Student: The target is the acyl carrier protein AcpXL from Alphaproteobacteria.

Target sequence: MENIEEKVLELVRKQTGIDPKQITPNRKFEDLNLDSVAIVELVFSLEETFDISIPFEGLDESEIKKHFYNVSSLADHIKDLLQKNA

Starting antibody Fv, numbered sequentially along each chain: VH: QVQLKQSGPGLVQPSQSLSITCTVSGFSLEDYSFHWVRQSPGKGLEWLGVIRISGKALYNTPFTSRLSINKDNSKSQVFFKMNSLQSNDTAIYYCARDGEYSPRAMAYWGQGTLVTVSA VL: DILLTQSPVILSVSPGERVSFSCRASQSIFILLHWYQQRTNGSPRLLIKYTSILVDGIPSRFSGSGSGTDFTLSINSVESEDIADYYCQQVGSRNMTFGAGTKLELK

In silico complex, binder last:
């Protein structure tokens, strides 16, 4: 459980190529101009990183924006999924 | 230069097991997930399963009881084993790697291994 | 499993013509569809990921569009090297599936 937010932050910085200083836990992905493809690719990379299944039900654009608002909200979602699979 | 080179048999007897090794070069095996896909005249392209970076394998549902995917990071090899082959398992079998930061988008493919299950 | 229906089975065109390949999903898959090319005796080659993203090294005459259940691959001016089979793949479910393919041939 430790360092989930840090791992998510690192992956987002590495995968997007956006200036690492612009990507903070509370910075909105929308304000970083990340589109639906970028967000889907992040979700799939997180499945691989944390060895989990992130549900595809509700993978419409509105559900993606709800769960993948910023690094902090994404990390919270992963924490919930890891507890369900533990 | 990313390369995936497949080995394995060309001819298999009914009810026997199939083993194929995918040997990779030009990148570190431990950084990517690998898929297995087969192609047959009757069923076309079929996704068989994936081995994730962690070494956890996920299988297409009909194959869960007879398919095993493993890897050895130190040897740069991914292993495919399928048991109880029958004639309708005759196909070309492929290993494939995901693209950079693009899981489930199979950007690099092995050359294929033709597997014929004799009568 | 999600069924992908590709149509037509065979496309016959002259060089320089525009051609379109159809792929329809049995249920909504958002943008989670890829297109592959396979030449005779070759391995599949990823052309387009996530409906519309052209893969590096693929000629710009290829494009993709659609969402939900209806997807299209287009070649705006067919060349002889484009003679191949074309497959769509859905990646929205855990059991990923492919369409049966469309064969492109020259008249």
């Amino acid at each position: 459980m430790e360092n989930i937010e840090e791992k998510v932050l690192e992956l987002v910085r590495k995968q997007t190529g956006i200036d690492p200083k612009q990507i903070t836990p509370n910075r909105k992905f929308e304000d970083l101009n990340l589109d639906s493809v970028a967000i889907v690719e992040l979700v799939f990379s997180l499945e691989e990183t944390f060895d989990i299944s992130i549900p595809f039900e509700g993978l419409d654009e509105s559900e993606i924006k709800k769960h993948f608002y910023n690094v902090s909200s994404l990390a919270d979602h992963i924490k919930d999924l890891l507890q369900k699979n533990a | 230069q990313v390369q995936l080179k497949q080995s394995g048999p060309g001819l298999v007897q009914p009810s026997q097991s199939l083993s194929i090794t995918c040997t990779v070069s030009g990148f570190s095996l431990e950084d990517y997930s690998f898929h297995w896909v087969r192609q047959s005249p009757g069923k076309g392209l079929e996704w068989l399963g994936v081995i994730r970076i962690s070494g956890k394998a996920l299988y297409n549902t009909p194959f869960t009881s007879r398919l095993s995917i493993n890897k050895d990071n130190s040897k740069s090899q991914v292993f495919f084993k399928m048991n109880s082959l029958q004639s309708n398992d005759t196909a070309i079998y492929y290993c494939a790697r995901d693209g950079e930061y693009s899981p489930r988008a199979m950007a690099y493919w092995g050359q294929g291994t033709l597997v014929t299950v004799s009568a | 499993d999600i069924l992908l229906t590709q149509s037509p089975v065979i496309l016959s065109v002259s060089p320089g013509e525009r051609v379109s390949f159809s792929c329809r999903a049995s249920q909504s898959i958002f943008i989670l569809l890829h297109w592959y090319q396979q030449r005779t005796n070759g391995s599949p080659r990823l052309l387009i990921k996530y409906t519309s993203i052209l893969v590096d090294g693929i000629p710009s005459r290829f494009s993709g569009s659609g969402s939900g259940t209806d997807f299209t691959l287009s070649i705006n001016s067919v060349e002889s090297e484009d003679i191949a089979d074309y497959y769509c793949q859905q990646v929205g479910s855990r059991n990923m599936t492919f369409g049966a393919g469309t064969k492109l041939e020259l008249k």

Tutor: All structures and effects here come from a structural model, so they are plausible predictions that no measurement has verified.

Student: What does VH Y101G do? That CDR-H3 tyrosine rests against target K14 and Q15, and its backbone hydrogen-bonds to Q15.

Tutor: Predicted affinity is essentially unchanged, so the starting design remains the reference. Glycine only grazes target E41, but VL S28 and VL G92 gain backbone hydrogen bonds to the target, which may compensate.

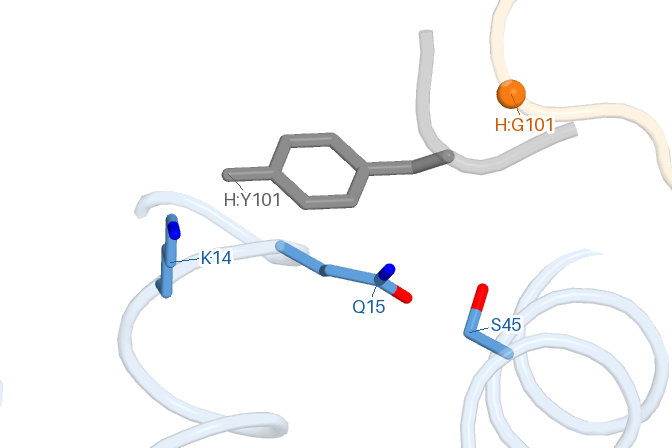
VH Y101G near target K14, Q15 and S45, with the old side chain gray, the new one orange and target residues blue. The close-ups each come from a single predicted structure, whose polar contacts are dashed; the text counts only contacts that most of the models share.

Student: And VH Y101L + VH R104D + VL F30L? Besides the tyrosine's contacts, VH R104 touches target F44 and salt-bridges to E47, while VL F30 meets target S36, E61 and I64.

Tutor: Predicted affinity decreases sharply, and the model cannot place the antibody reliably. Reversing the charge beside target E47 is a plausible cause, though it isn't isolated.

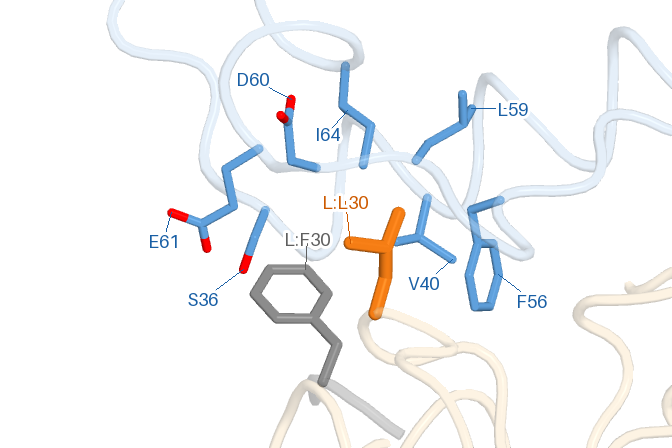
VL F30L with target S36, V40, F56, L59, D60, E61 and I64.

Student: What about VH R52L + VH Y101N + VL V91W? VH R52 salt-bridges to target E48 and D51 and hydrogen-bonds to the I52 backbone. VH Y101 lies against target K14 and Q15, and VL V91 brushes target F44.

Tutor: This variant is inferior by the score. Neither leucine nor tryptophan holds a contact, and asparagine only skims target E41. Losing the arginine's polar network probably matters, but the substitutions share the result.

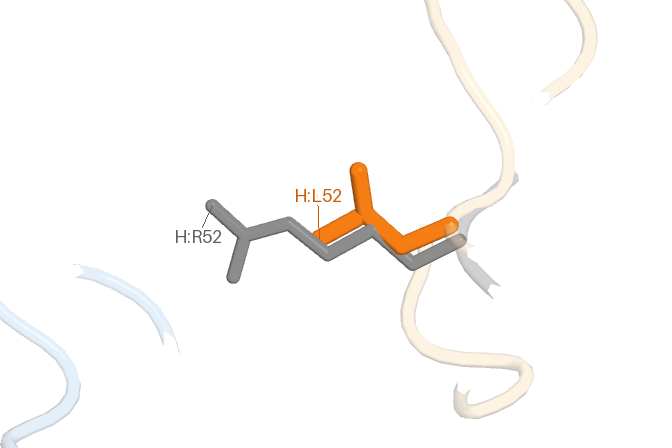
VH R52L, with the old binder overlaid on the new pose and no target residue near enough to draw.

Student: How does VH I53D + VH Y101F + VL L32M fare? VH I53 grazes target E48, VH Y101 has its usual partners, and VL L32 sits against target V40 and F44.

Tutor: It is predicted to weaken binding. Methionine adds target F56, but phenylalanine leaves K14 and Q15. The aspartate lands near target E48, and VH R52 loses its bridge there, so repulsion may be disturbing that network.

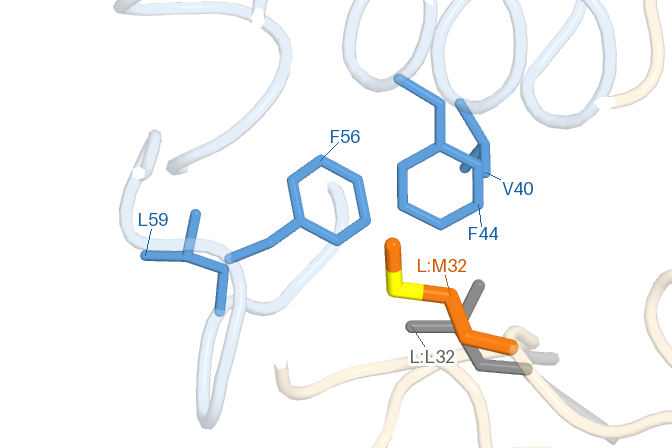
VL L32M with target V40, F44, F56 and L59.

Student: VL Y50 in CDR-L2 covers target V37, V40, E41 and F44. What happens with VL Y50R?

Tutor: Predicted affinity decreases. Arginine keeps only F44 and forms no bridge to E41. This largely nonpolar helical patch seems to suit a broad ring better than a flexible, charged chain.

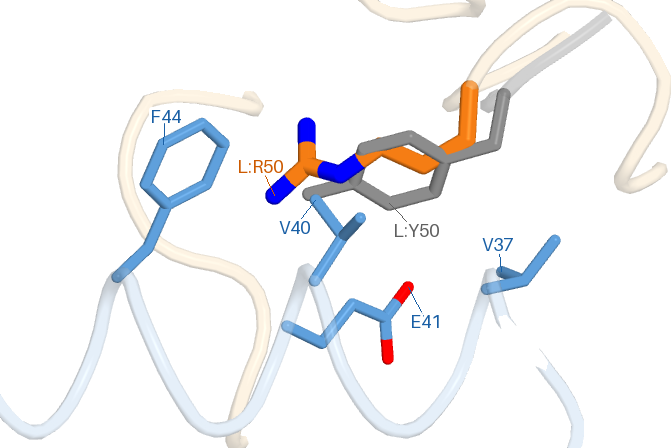
VL Y50R with target V37, V40, E41 and F44.

Student: And VH S54T, where the CDR-H2 serine lies against target D51?

Tutor: It is superior by the score and becomes the reference. Threonine keeps that contact and adds a hydrogen bond to D51. Its branched side chain may hold the hydroxyl in a better orientation.

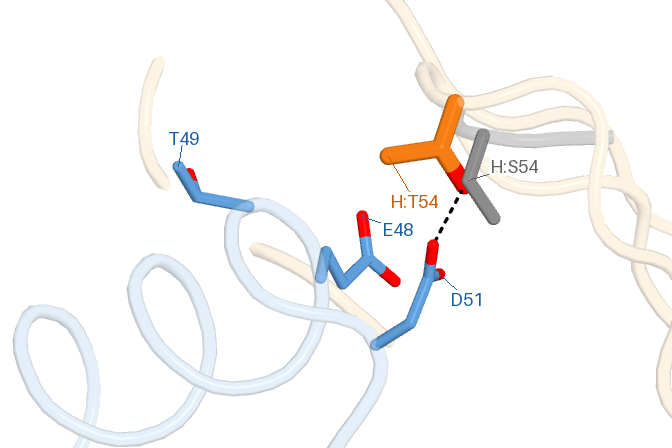
VH S54T with target E48, T49 and D51.

Student: Next is VH K56N + VL I31F + VL G92Y. VH K56 touches target D51, VL I31 touches target V37, and VL G92 has no lasting partner.

Tutor: Predicted affinity increases, and all three are carried into the new reference. Asparagine hydrogen-bonds to D51 while VH T54 lets go of it. Phenylalanine spreads over target S36, V37 and V40, and tyrosine reaches target E57. The extra aromatic coverage may help, but no substitution can claim the gain alone.

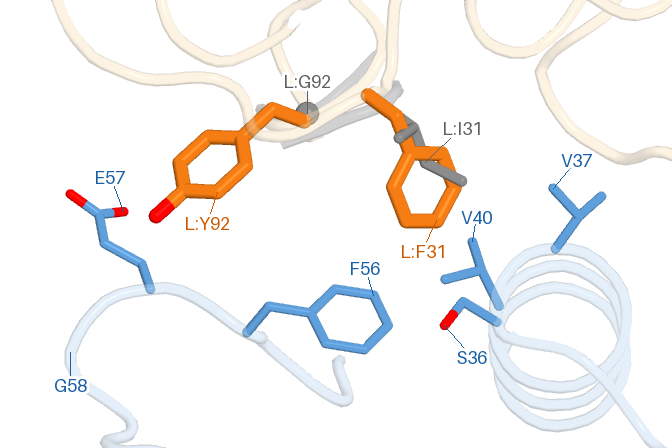
VL I31F + VL G92Y with target S36, V37, V40, F56, E57 and G58.

Student: What of VH P103T? This CDR-H3 proline nestles against target F44 and E48.

Tutor: The substitution is predicted to weaken binding. Threonine contacts target E41 instead. VH S33 loses its hydrogen bond to E48, and VH S102 and VL K49 lose their bonds to E41. Proline's rigidity probably keeps the loop seated.

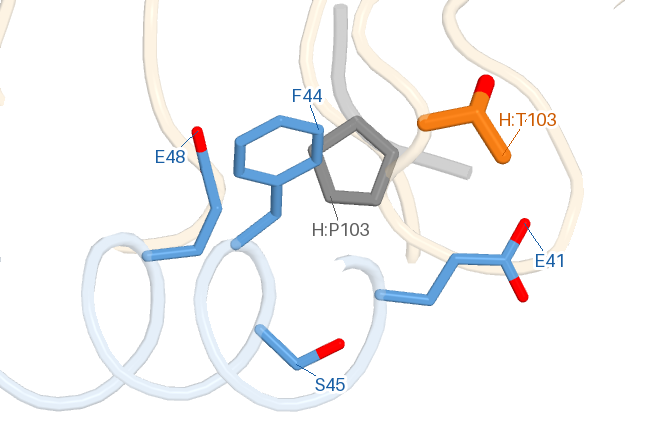
VH P103T with target E41, F44, S45 and E48.

Student: And VL Y50G, with the tyrosine now resting on target V37 and E41?

Tutor: The result is inferior by the score. Glycine scarcely reaches V37, which again suggests that the ring's coverage of this helix matters.

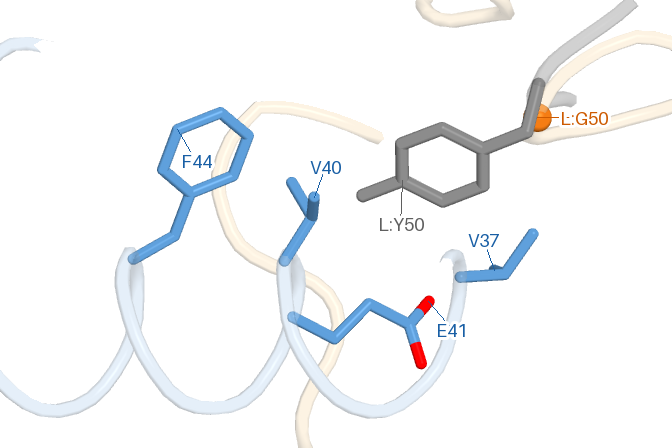
VL Y50G with target V37, V40, E41 and F44.

Student: How about VL Y50K + VL Y92D + VL R94N? The first tyrosine meets target V37 and E41, the second meets E57, and the arginine brushes target S53.

Tutor: Predicted affinity decreases greatly, even though lysine keeps both contacts and salt-bridges to E41. Aspartate puts negative charge beside E57, asparagine finds no partner, and VH R52 loses its hold on target E48 and I52. Repulsion and the loss of two rings may both contribute.

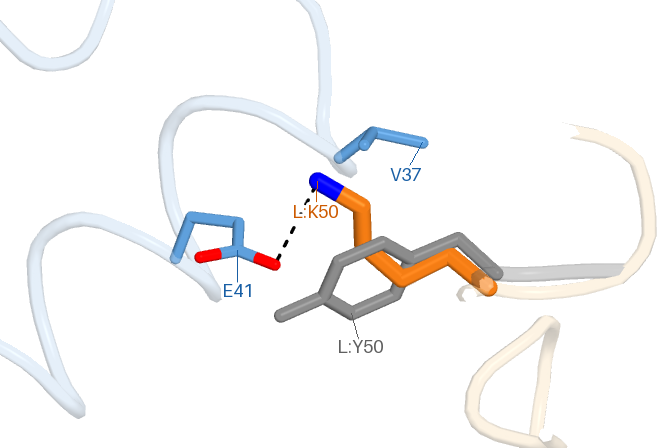
VL Y50K with target V37 and E41, the old binder overlaid on the new pose.

Student: What does VL R94L do alone, given that light touch on target S53?

Tutor: Predicted binding holds about level, and the reference stays. Leucine makes no stable contact, so the arginine appears to contribute little here.

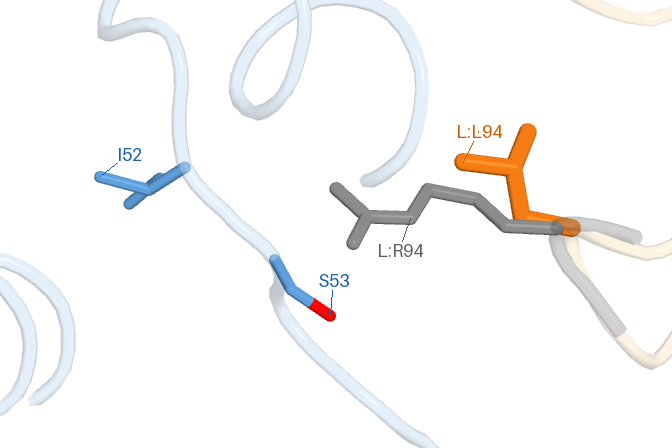
VL R94L with target I52 and S53.

Student: And VL F30L alone? In the current reference, this CDR-L1 phenylalanine has no persistent target contact.

Tutor: It is predicted to strengthen binding, giving a new reference. Leucine settles against target D60, while VH T54 regains target D51 and VH P103 regains S45. The smaller side chain may fit better beside VL F31, which was absent when this substitution appeared earlier.

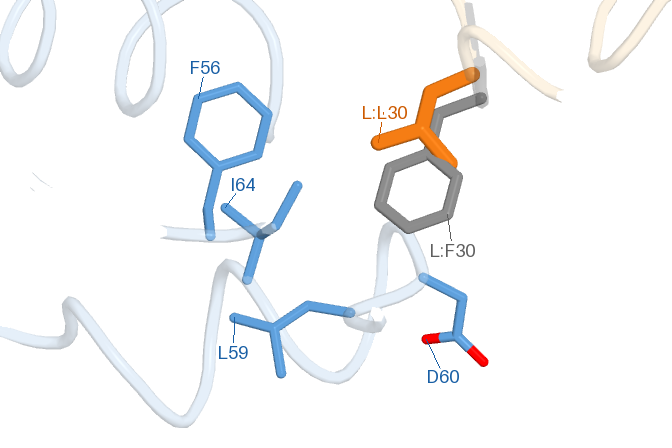
VL F30L with target F56, L59, D60 and I64.

Student: Now VH R104Y + VL F31S + VL L32Y? VH R104 engages target F44 and E47. VL F31 covers target S36, V37, V40 and E61, and VL L32 meets V40, F44 and F56.

Tutor: This is far inferior by the score, with no dependable binding geometry. It removes the arginine needed for the E47 bridge and reshapes two hydrophobic contacts, any of which could be responsible.

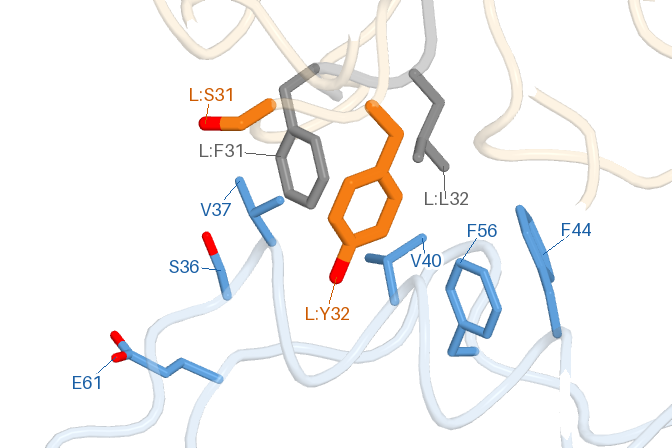
VL L32Y + VL F31S with target S36, V37, V40, F44, F56 and E61.

Student: What about VH I53T + VH G99Q + VL S52N? Only the isoleucine touches the target, lightly, at E48.

Tutor: The score hardly moves, and none is kept. Threonine just grazes E48 and the other two still lack partners, so these positions look peripheral.

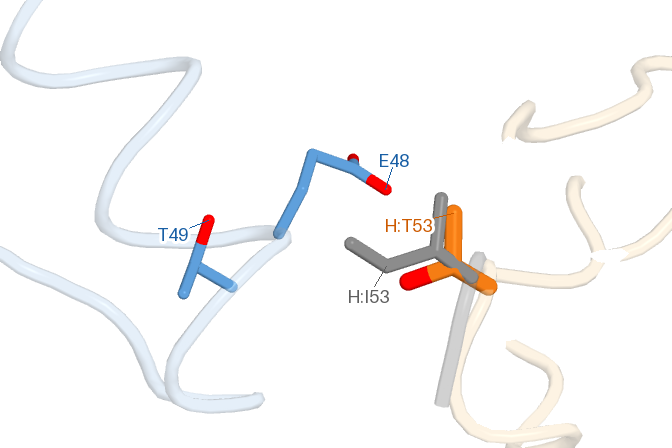
VH I53T with target E48 and T49.

Student: And VH I53L, from that same glancing contact with target E48?

Tutor: Predicted affinity stays about the same, as does the reference. Leucine packs more closely against E48, but VH R52 loses its salt bridge there, perhaps cancelling the benefit.

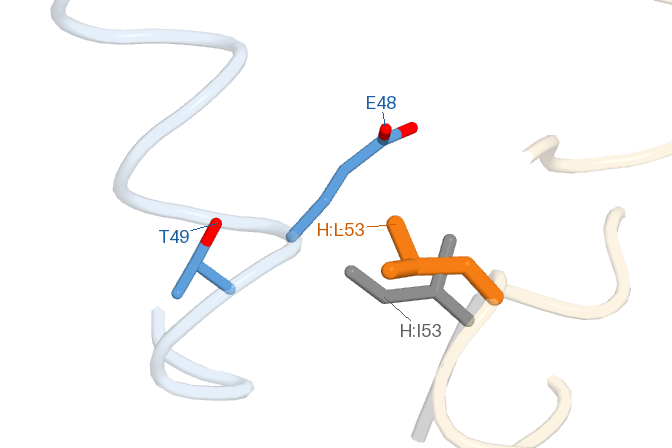
VH I53L with target E48 and T49.

Student: What happens with VL F31N, where the ring spans target S36, V37, V40 and E61?

Tutor: Binding is predicted to weaken. Asparagine only brushes V37 and E61. This single substitution supports a role for the ring, probably in burying the two target valines.

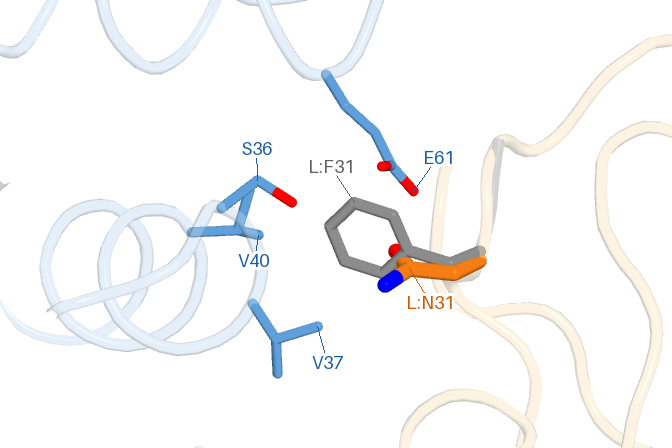
VL F31N with target S36, V37, V40 and E61.

Student: And VH S102E? The serine hydrogen-bonds to target E41.

Tutor: There is no clear change by the score, so it isn't kept. Glutamate brings like charge near E41, and VL K49 loses its bridge to it. VL F31 gains target I64, but the contacts don't really explain the tolerance.

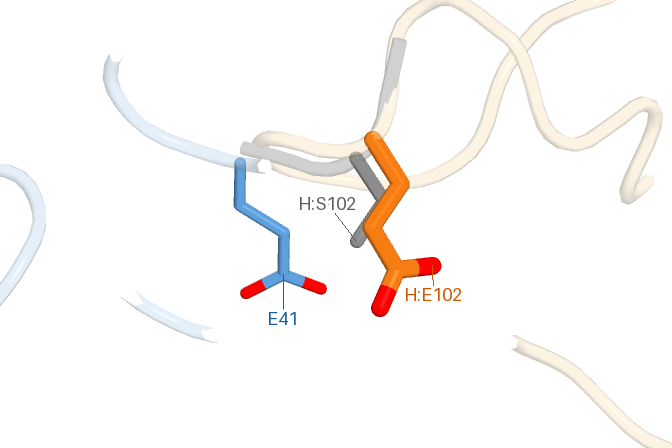
VH S102E with target E41.

Student: Which design comes out best overall?

Tutor: The one carrying VH S54T + VH K56N + VL F30L + VL I31F + VL G92Y. It is far superior to the start by the score, with a confidently modelled interface.

Final design: VH: QVQLKQSGPGLVQPSQSLSITCTVSGFSLEDYSFHWVRQSPGKGLEWLGVIRITGNALYNTPFTSRLSINKDNSKSQVFFKMNSLQSNDTAIYYCARDGEYSPRAMAYWGQGTLVTVSA VL: DILLTQSPVILSVSPGERVSFSCRASQSILFLLHWYQQRTNGSPRLLIKYTSILVDGIPSRFSGSGSGTDFTLSINSVESEDIADYYCQQVYSRNMTFGAGTKLELK

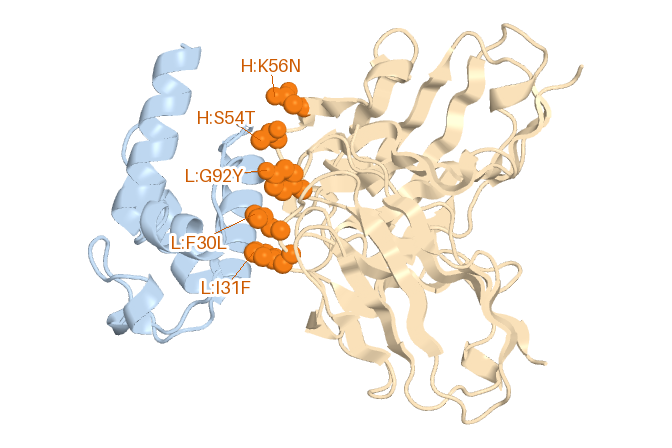
The final complex, with the target pale blue, the binder pale orange and side chains that differ from the start as orange spheres.

Student: So what does this target want from a binder?

Tutor: The predictions favor hydrophobic cover for target V37, V40, F44 and F56, with rings at VL 31 and VL 50, leucine at VL 32 and a rigid proline at VH 103. Beside VL F31, they prefer leucine to phenylalanine at VL 30.

Around the acidic rim, they favor neutral hydrogen-bond donors at VH 54 and VH 56 for target D51. They also support keeping VH R52 for target E48 and D51, VH R104 for E47 and VL Y92 by E57, although these changed only alongside other substitutions.

Avoid shrinking those two rings or trading VL Y50 for a positive charge. Be wary of acids at VH 53, VH 104 and VL 92, each of which appears in an inferior variant, though glutamate at VH 102 is tolerated. VH 101, VL 94 and uncharged replacements at VH 53 appear to offer the most freedom.